The target was the effector binding domain of a bacterial transcription activator from Microbacteriaceae.

Target sequence: MRQISYRRVEPVTVYAARIDAPGPGPDNVGPAIATVMPAFNEALIDAGRPLLEPGIFWYEPHDDSPELTVHVSFRAEDPPVPGDGYEVVTLPAVDTMAVLVHAGDMTGIGDSWGRLMEGVAADGYRIVGPCREVYLEAGDPEPGPDWVTELQAPVERG

Starting nanobody: QVQLQESGGGLVQAGGSLRLSCAASGTLFSIDSMGWYRQAPGKEREFVAAINSRLLPKYADSVKGRFTISRDNAKNTVYLQMNSLKPEDTAVYYCAVLDVDTSTGERYYYWGQGTQVTVSS

Predicted structure:
Amino acid sequence: MRQISYRRVEPVTVYAARIDAPGPGPDNVGPAIATVMPAFNEALIDAGRPLLEPGIFWYEPHDDSPELTVHVSFRAEDPPVPGDGYEVVTLPAVDTMAVLVHAGDMTGIGDSWGRLMEGVAADGYRIVGPCREVYLEAGDPEPGPDWVTELQAPVERG
Amino acid sequence: QVQLQESGGGLVQAGGSLRLSCAASGTLFSIDSMGWYRQAPGKEREFVAAINSRLLPKYADSVKGRFTISRDNAKNTVYLQMNSLKPEDTAVYYCAVLDVDTSTGERYYYWGQGTQVTVSS
Repeated sequence: MRQISYRRVEPVTVYAARIDAPGPGPDNVGPAIATVMPAFNEALIDAGRPLLEPGIFWYEPHDDSPELTVHVSFRAEDPPVPGDGYEVVTLPAVDTMAVLVHAGDMTGIGDSWGRLMEGVAADGYRIVGPCREVYLEAGDPEPGPDWVTELQAPVERG
Repeated sequence: QVQLQESGGGLVQAGGSLRLSCAASGTLFSIDSMGWYRQAPGKEREFVAAINSRLLPKYADSVKGRFTISRDNAKNTVYLQMNSLKPEDTAVYYCAVLDVDTSTGERYYYWGQGTQVTVSS
């Protein structure tokens, strides 16, 4: 079982794009990502923006439907440069972020989210804001990079 | 059995462009990442670019800004758009695929046979 840690997360400015998905889960989120990411990547390249790591996705549920907004992003330069086809967004600081590291391929990431949700509840926390997936750089094993993803949930006691 | 079908290599003048494609077919579970490596004569194989199932790309420093990786998950196909080509980009380019059995967690690595890219000065 992966350990959950809790820490402060500082604000980060990103270049971002968004798309609504009809619901949670890979069958809904996967096609949404496949739609928004190619256009977003191209917009950054056309604007002359480097694709700076980390990539950060965050998810906003809708109050009155199963829909959620999927936000995709890359870290912005300092200072950020506005352009067409992307937004400049500053993700806020979070005093207590619950963090679980997902190492390896993306196929198991749903189980890791489940463990994070169960673990924060067992620790007496509740989730109070949009969750984030932070795509960290890892070593460069063959074939291709060894992906490491930080799963982040903003929490408060109670 | 898995097959990787590479295409798009060839000879091009410096400053030119090429687009590589690699389609994966056969007995696949769930393709996690797809990417490209290259090997010039007398050198070790080096990483060029990769893209995961979230469509997040990663690039070697030597190709950032000139090469663009993309992926069509419905077709299990990865593409490499190579612009502003230089003679040092001359190499055999190998497609690489990581396929993962979601029920066991086993990882399967596949390599293409390679396609030659030659950039003349």

All structures here were generated computationally, and every effect on binding was predicted from them rather than measured.

## Trial 1: S33T+L55M

In the binder's CDR1, Ser33 only grazed target Trp147, while Leu55 in CDR2 lay against the target's helical residues Ala34, Met37 and Pro38. The modelled interface improved with S33T+L55M, and this became the working design. Thr33 packed against Trp147 and hydrogen-bonded to it, and Met55 added target Ile33 to the leucine's contacts. Threonine's extra methyl group and methionine's longer reach may both have helped, though their shares could not be separated.

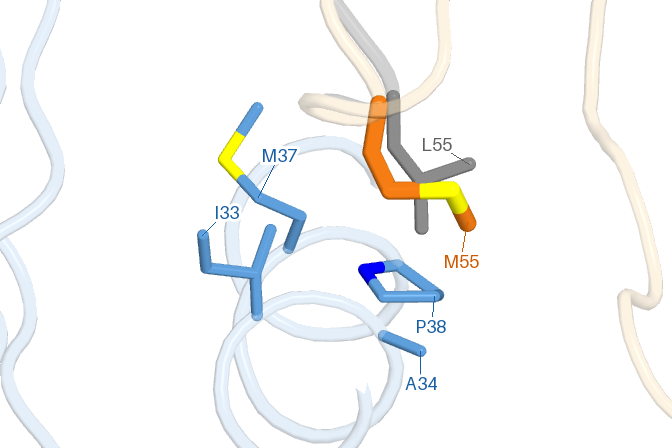
L55M beside target Ile33, Ala34, Met37 and Pro38, with the old side chain gray, the new one orange and target residues blue. These views use one predicted model apiece and draw its polar contacts as dashes; a bond that most other predictions lack is treated as absent in the text.

## Trial 2: M55Q+R107E

M55Q+R107E replaced the methionine on the target helix and the CDR3 arginine that formed a salt bridge with target Asp105. Predicted affinity was lower, so neither change was kept. Gln55 packed only against target Met37, although its backbone hydrogen-bonded to target Asn41, and Glu107 put a negative charge near Asp105. Reduced hydrophobic packing and charge repulsion were both plausible costs.

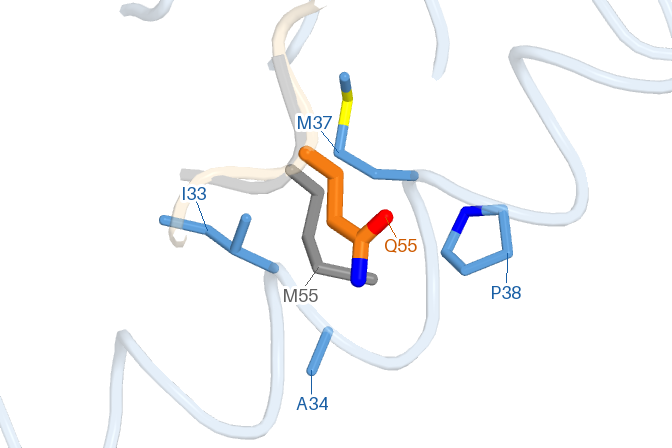
M55Q with target Ile33, Ala34, Met37 and Pro38.

## Trial 3: L28I+Y109W

Binder Leu28 in CDR1 had no consistent target contact, and Tyr109 in CDR3 rested on target Pro143. L28I+Y109W was predicted to be beneficial and was carried forward. Ile28 also lacked a stable partner, but Trp109 covered both Pro143 and Gly144 of the target loop. Elsewhere, binder Asn52 reached target Met106 and binder Arg54 reached target Ile33. The broader ring probably suited the proline and glycine surface, though an indirect effect of Ile28 remained possible.

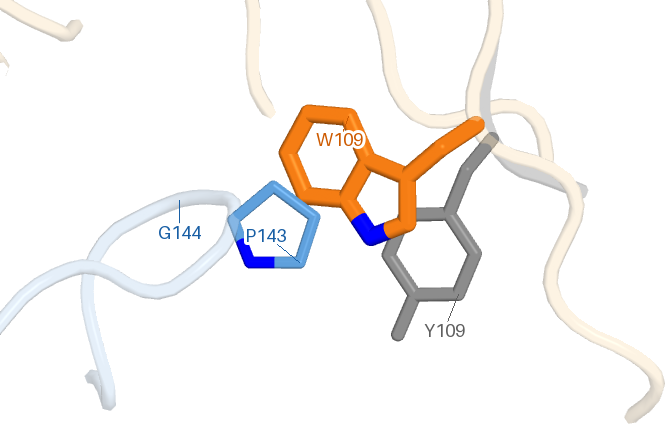
Y109W against target Pro143 and Gly144.

## Trial 4: D32N+T33Y+N52W

In CDR1, Asp32 packed against target Asp105 despite their like charges and hydrogen-bonded to the backbone of target Met106, while Thr33 hydrogen-bonded to target Trp147. Asn52 in CDR2 touched both Met106 and Trp147. With D32N+T33Y+N52W, the modelled interface deteriorated sharply. The binder could not be placed reliably, so no new contacts could be read. Two bulky aromatics may have crowded a space fitted to small polar residues.

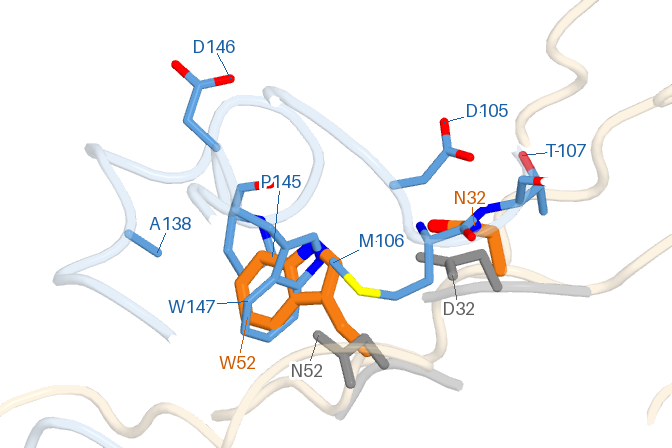
D32N and N52W, overlaid on the working design's pose, near target Asp105, Met106 and Trp147.

## Trial 5: D32W+W109M

D32W+W109M exchanged the binder aspartate bonded to the target's Met106 backbone and the tryptophan covering target Pro143 and Gly144. The pair was predicted to be strongly deleterious. Trp32 lay against target Asp105 and Thr107 without the backbone hydrogen bond, and Met109 reached only Pro143. Any relief from removing the like charge was apparently outweighed by the lost bond, the reduced loop coverage or both.

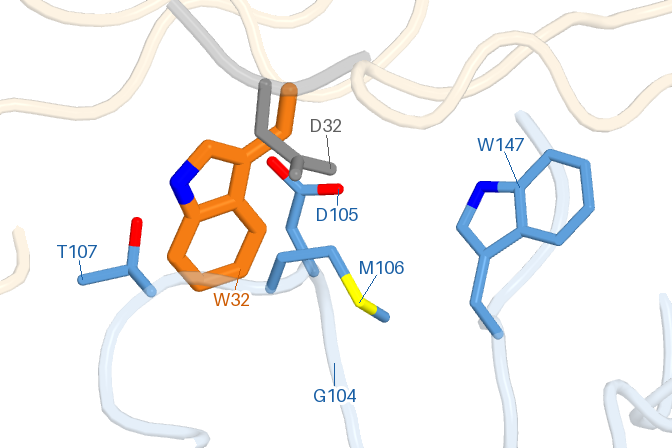
D32W among target Asp105, Met106 and Thr107.

## Trial 6: D32N+K58R

Lys58 in CDR2 hydrogen-bonded to the backbone of target Ala138 and packed against Ala138, Pro145 and Trp147. D32N+K58R altered it along with binder Asp32, the partner of the target's Met106 backbone. Predicted affinity was much lower. Asn32 still touched target Asp105, and Arg58 kept Pro145 and Trp147, but both backbone hydrogen bonds disappeared. These bonds seemed to need a geometry that even similar side chains failed to supply.

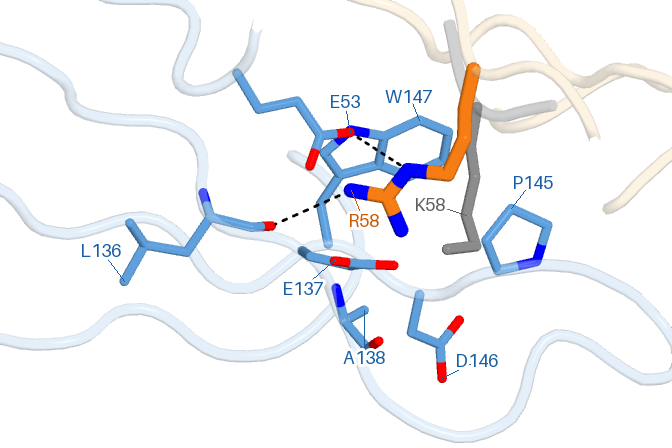
K58R near target Ala138, Pro145 and Trp147.

## Trial 7: A50G+L56T

Within CDR2, Ala50 sat against target Pro145 and Trp147, and Leu56 against the target's aromatic Phe57, Phe74 and Tyr135. A50G+L56T made the modelled interface deteriorate markedly. Gly50 retained only a glancing contact with Trp147, and Thr56 touched Tyr135 but neither phenylalanine. Both changes removed nonpolar surface, which probably left these hydrophobic patches poorly filled.

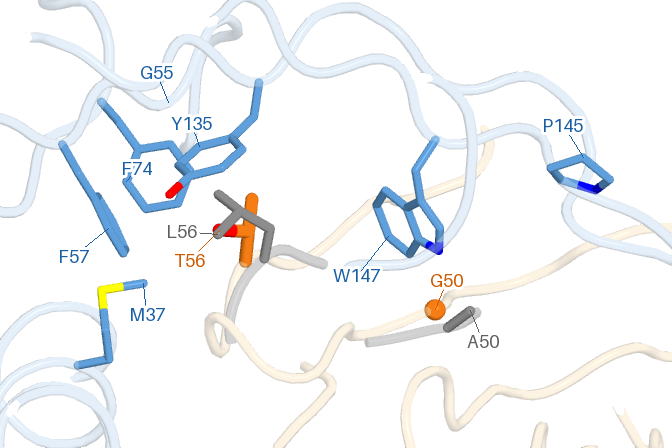
L56T and A50G with target Phe57, Phe74, Tyr135, Pro145 and Trp147.

## Trial 8: I51W+W109I

Ile51 in CDR2 just brushed target Trp147, whereas binder Trp109 spanned target Pro143 and Gly144. I51W+W109I gave far lower predicted affinity. Trp51 found no lasting target contact, Ile109 lost Gly144, and binder Lys58 let go of target Ala138. As in trial 5, a nonaromatic residue at 109 covered less of the loop, and the bulk at 51 may also have shifted CDR2.

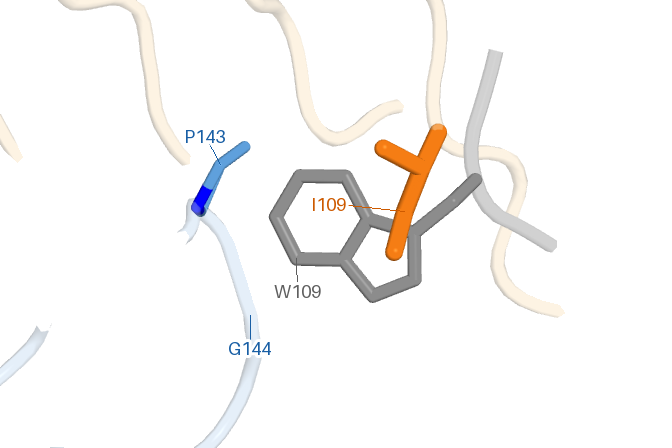
W109I beside target Pro143 and Gly144.

## Trial 9: D32K+N52K+K58M

D32K+N52K+K58M replaced binder Asp32 and Lys58, bonded to the target backbone at Met106 and Ala138 respectively, and binder Asn52, which touched target Met106 and Trp147. The combination was predicted to be highly deleterious. No dependable binding arrangement emerged, so contacts could not explain the result. Removing both hydrogen-bonding groups while introducing two nearby positive charges was a possible cause.

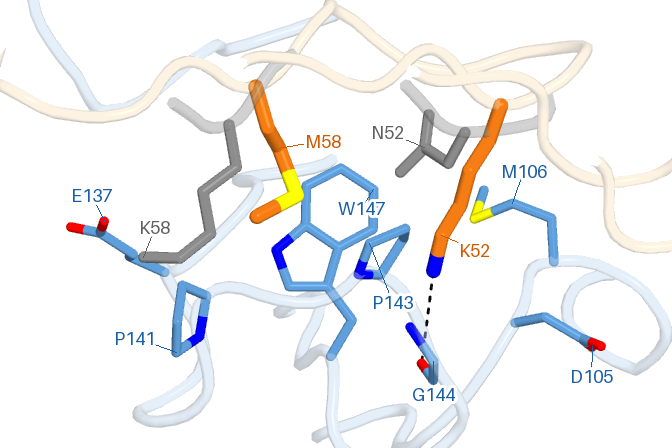
K58M and N52K with target Asp105, Met106, Glu137 and Trp147.

## Trial 10: S30N+S53G+L56I

Ser30 in CDR1 skimmed target Thr107, Ser53 in CDR2 skimmed target Met106, and binder Leu56 packed against target Phe57, Phe74 and Tyr135. Predicted affinity was higher with S30N+S53G+L56I, and all three changes entered the working design. Asn30 hydrogen-bonded to Thr107, Gly53 remained at the edge of Met106, and Ile56 kept the aromatic contacts. Binder Tyr59 gained target Leu51, although binder Arg54 lost its hydrogen bond to Tyr135. The bond from the longer asparagine may have contributed, but no change was tested alone.

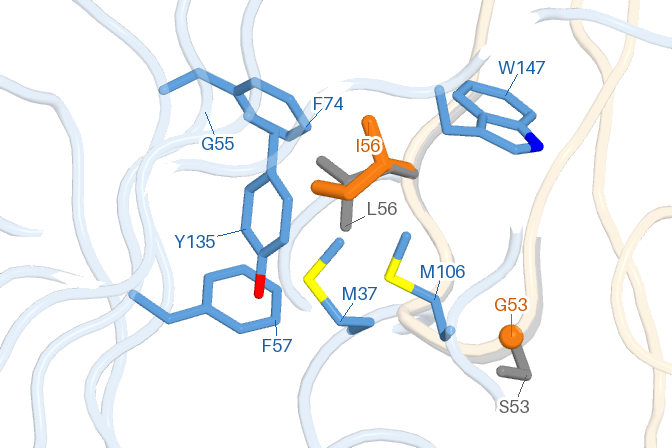
L56I and S53G near target Phe57, Phe74, Met106 and Tyr135.

## Trial 11: D32N+G53R

Binder Asp32 now packed against target Met106 as well as bonding to its backbone, while binder Gly53 hardly reached that residue. After D32N+G53R, the modelled interface deteriorated substantially. Arg53 gained packing against Met106, but Asn32 kept only target Asp105, and binder Asn52 also lost Met106. Asparagine again failed to preserve the backbone bond, suggesting that the carboxylate was the better acceptor here, though the arginine could have shared the cost.

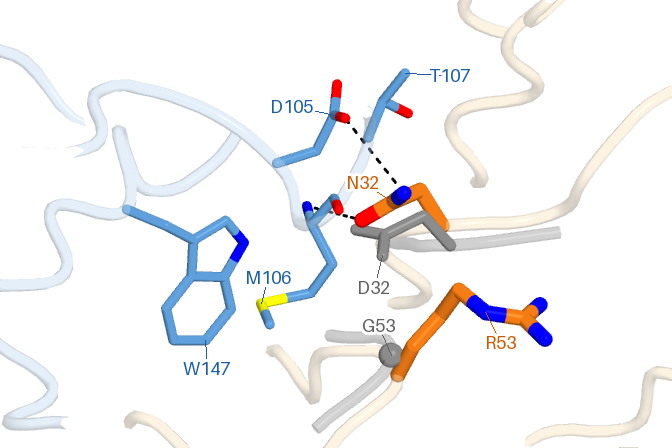
D32N and G53R around target Asp105, Met106 and Thr107.

## Trial 12: R54P+R107E

Arg54 in CDR2 lay along target Ile33, Phe57, Met106 and Tyr135 and formed a salt bridge with target Glu133. Binder Arg107 paired with target Asp105. R54P+R107E was predicted to be deleterious. Pro54 kept much of the packing but lost Ile33 and Glu133, and Glu107 again faced Asp105 with a like charge. Poorer charge complementarity was the likely reason.

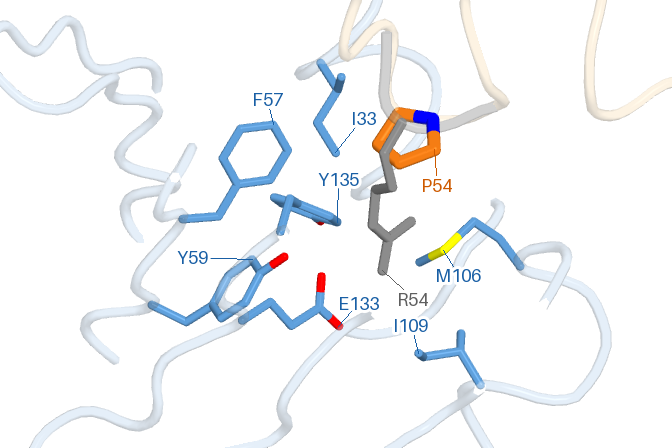
R54P among target Ile33, Phe57, Met106, Glu133 and Tyr135.

## Trial 13: N30P+G53E

N30P+G53E replaced the binder asparagine bonded to target Thr107 and the glycine bordering target Met106. Predicted affinity was far lower than for the working design. Pro30 made no persistent contact, and Glu53 packed against Met106 while binder Asp32 and Asn52 lost their packing there. A long side chain at 53 may have displaced these neighbours, and proline could have distorted CDR1 besides removing a hydrogen bond.

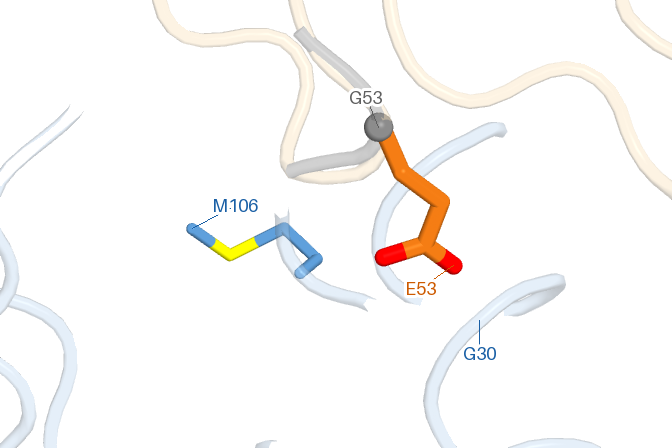
G53E with target Gly30 and Met106.

## Trial 14: N52D+M55L+K58R

In CDR2, Asn52 touched target Met106 and Trp147, and Met55 touched target Ile33, Met37 and Pro38. Binder Lys58 held the target's Ala138 backbone and now also paired with target Asp140. The modelled interface deteriorated greatly with N52D+M55L+K58R. Asp52 lost Met106, Leu55 traded Pro38 for target Ala34, and Arg58 bonded to the target's Leu136 backbone instead, giving up the salt bridge. That shift and the added negative charge near an acidic surface probably both mattered.

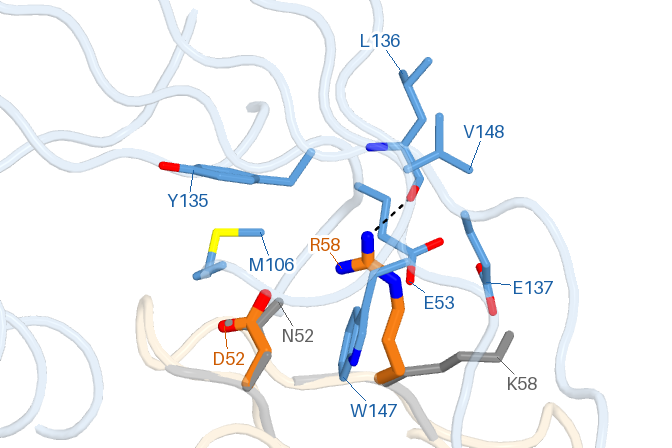
K58R and N52D near target Met106, Leu136, Glu137 and Trp147.

## Trial 15: N52D+P57G+T102I

Binder Asn52 contacted target Met106 and Trp147, Pro57 in CDR2 rested on target Phe74, and Thr102 in CDR3 lightly touched target Thr107. N52D+P57G+T102I was predicted to be severely deleterious. Asp52 again kept only Trp147, and neither Gly57 nor Ile102 held a regular contact. The salt bridge from binder Arg54 to target Glu133 and the bond from binder Asn30 to Thr107 also vanished. Glycine may have loosened CDR2, adding to any penalty from Asp52.

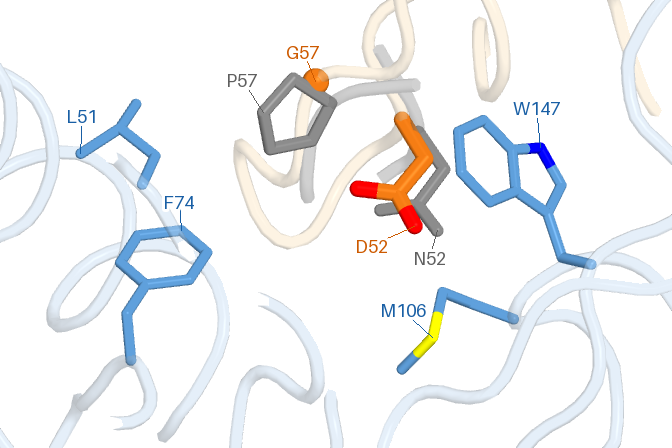
N52D and P57G with target Leu51, Phe74, Met106 and Trp147.

## Trial 16: G53L+R54M+I56W

G53L+R54M+I56W altered CDR2 at the glycine next to target Met106, the arginine paired with target Glu133, and the isoleucine on target Phe57, Phe74 and Tyr135. Predicted affinity was lower. Leu53 packed against Met106, and Trp56 extended to target Pro54, Gly55 and Trp147, but Met54 lost the salt bridge and its contacts with target Ile33 and Phe57. The wider hydrophobic coverage apparently did not make up for what arginine had supplied.

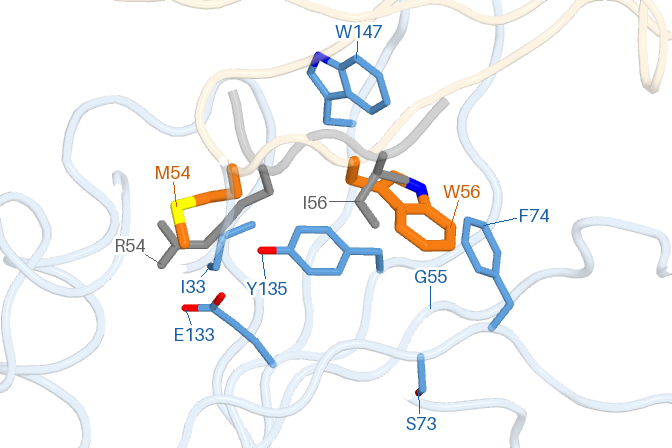
R54M and I56W among target Ile33, Phe74, Glu133, Tyr135 and Trp147.

## The final design

The working design from trial 10 was the best overall, with far higher predicted affinity than the start and a confidently modelled interface. It carried L28I+S30N+S33T+S53G+L55M+L56I+Y109W.

Final sequence: QVQLQESGGGLVQAGGSLRLSCAASGTIFNIDTMGWYRQAPGKEREFVAAINGRMIPKYADSVKGRFTISRDNAKNTVYLQMNSLKPEDTAVYYCAVLDVDTSTGERYWYWGQGTQVTVSS

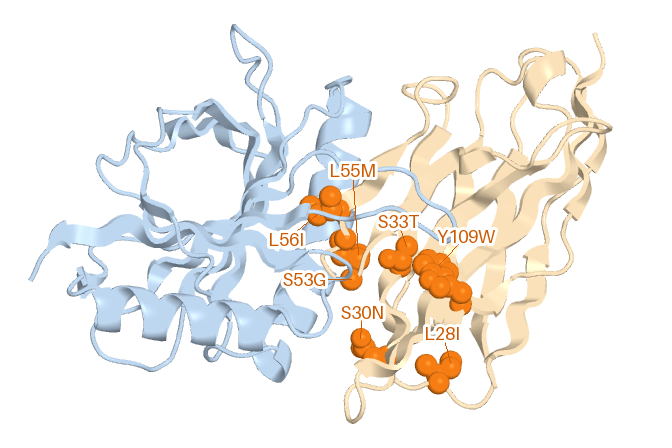
The final complex, with the target pale blue, the binder pale orange and side chains that differ from the start as orange spheres.

## What the predictions favored

Because changes were always made in groups, the preferences at single positions remained inferences. In CDR2, the predictions favored Met55 on the target helix, Ile56 and Pro57 on the aromatic patch around target Phe74, and Ala50 against target Pro145 and Trp147. The target loop from Pro143 to Pro145 suited aromatic side chains, supplied by binder Trp109 and framework Tyr37, Phe47 and Trp111.

The target's acidic residues were best met by positive charges, with binder Arg54, Lys58 and Arg107 facing target Glu133, Asp140 and Asp105 respectively. Around target Met106, Thr107 and Trp147, the models preferred compact polar residues in the binder: Asn30, Asp32, Thr33 and Asn52, with glycine leaving room at 53. Asp32 was favored despite its like-charged neighbour, probably for its hydrogen bond to the target backbone.

Designs fared worse in the predictions when they included bulky residues at binder positions 51 to 53, acids at 52 or 107, less nonpolar surface at 50 or 55 to 57, a nonaromatic residue at 109, or any tested replacement of Asp32, Asn52, Arg54 or Lys58, however conservative.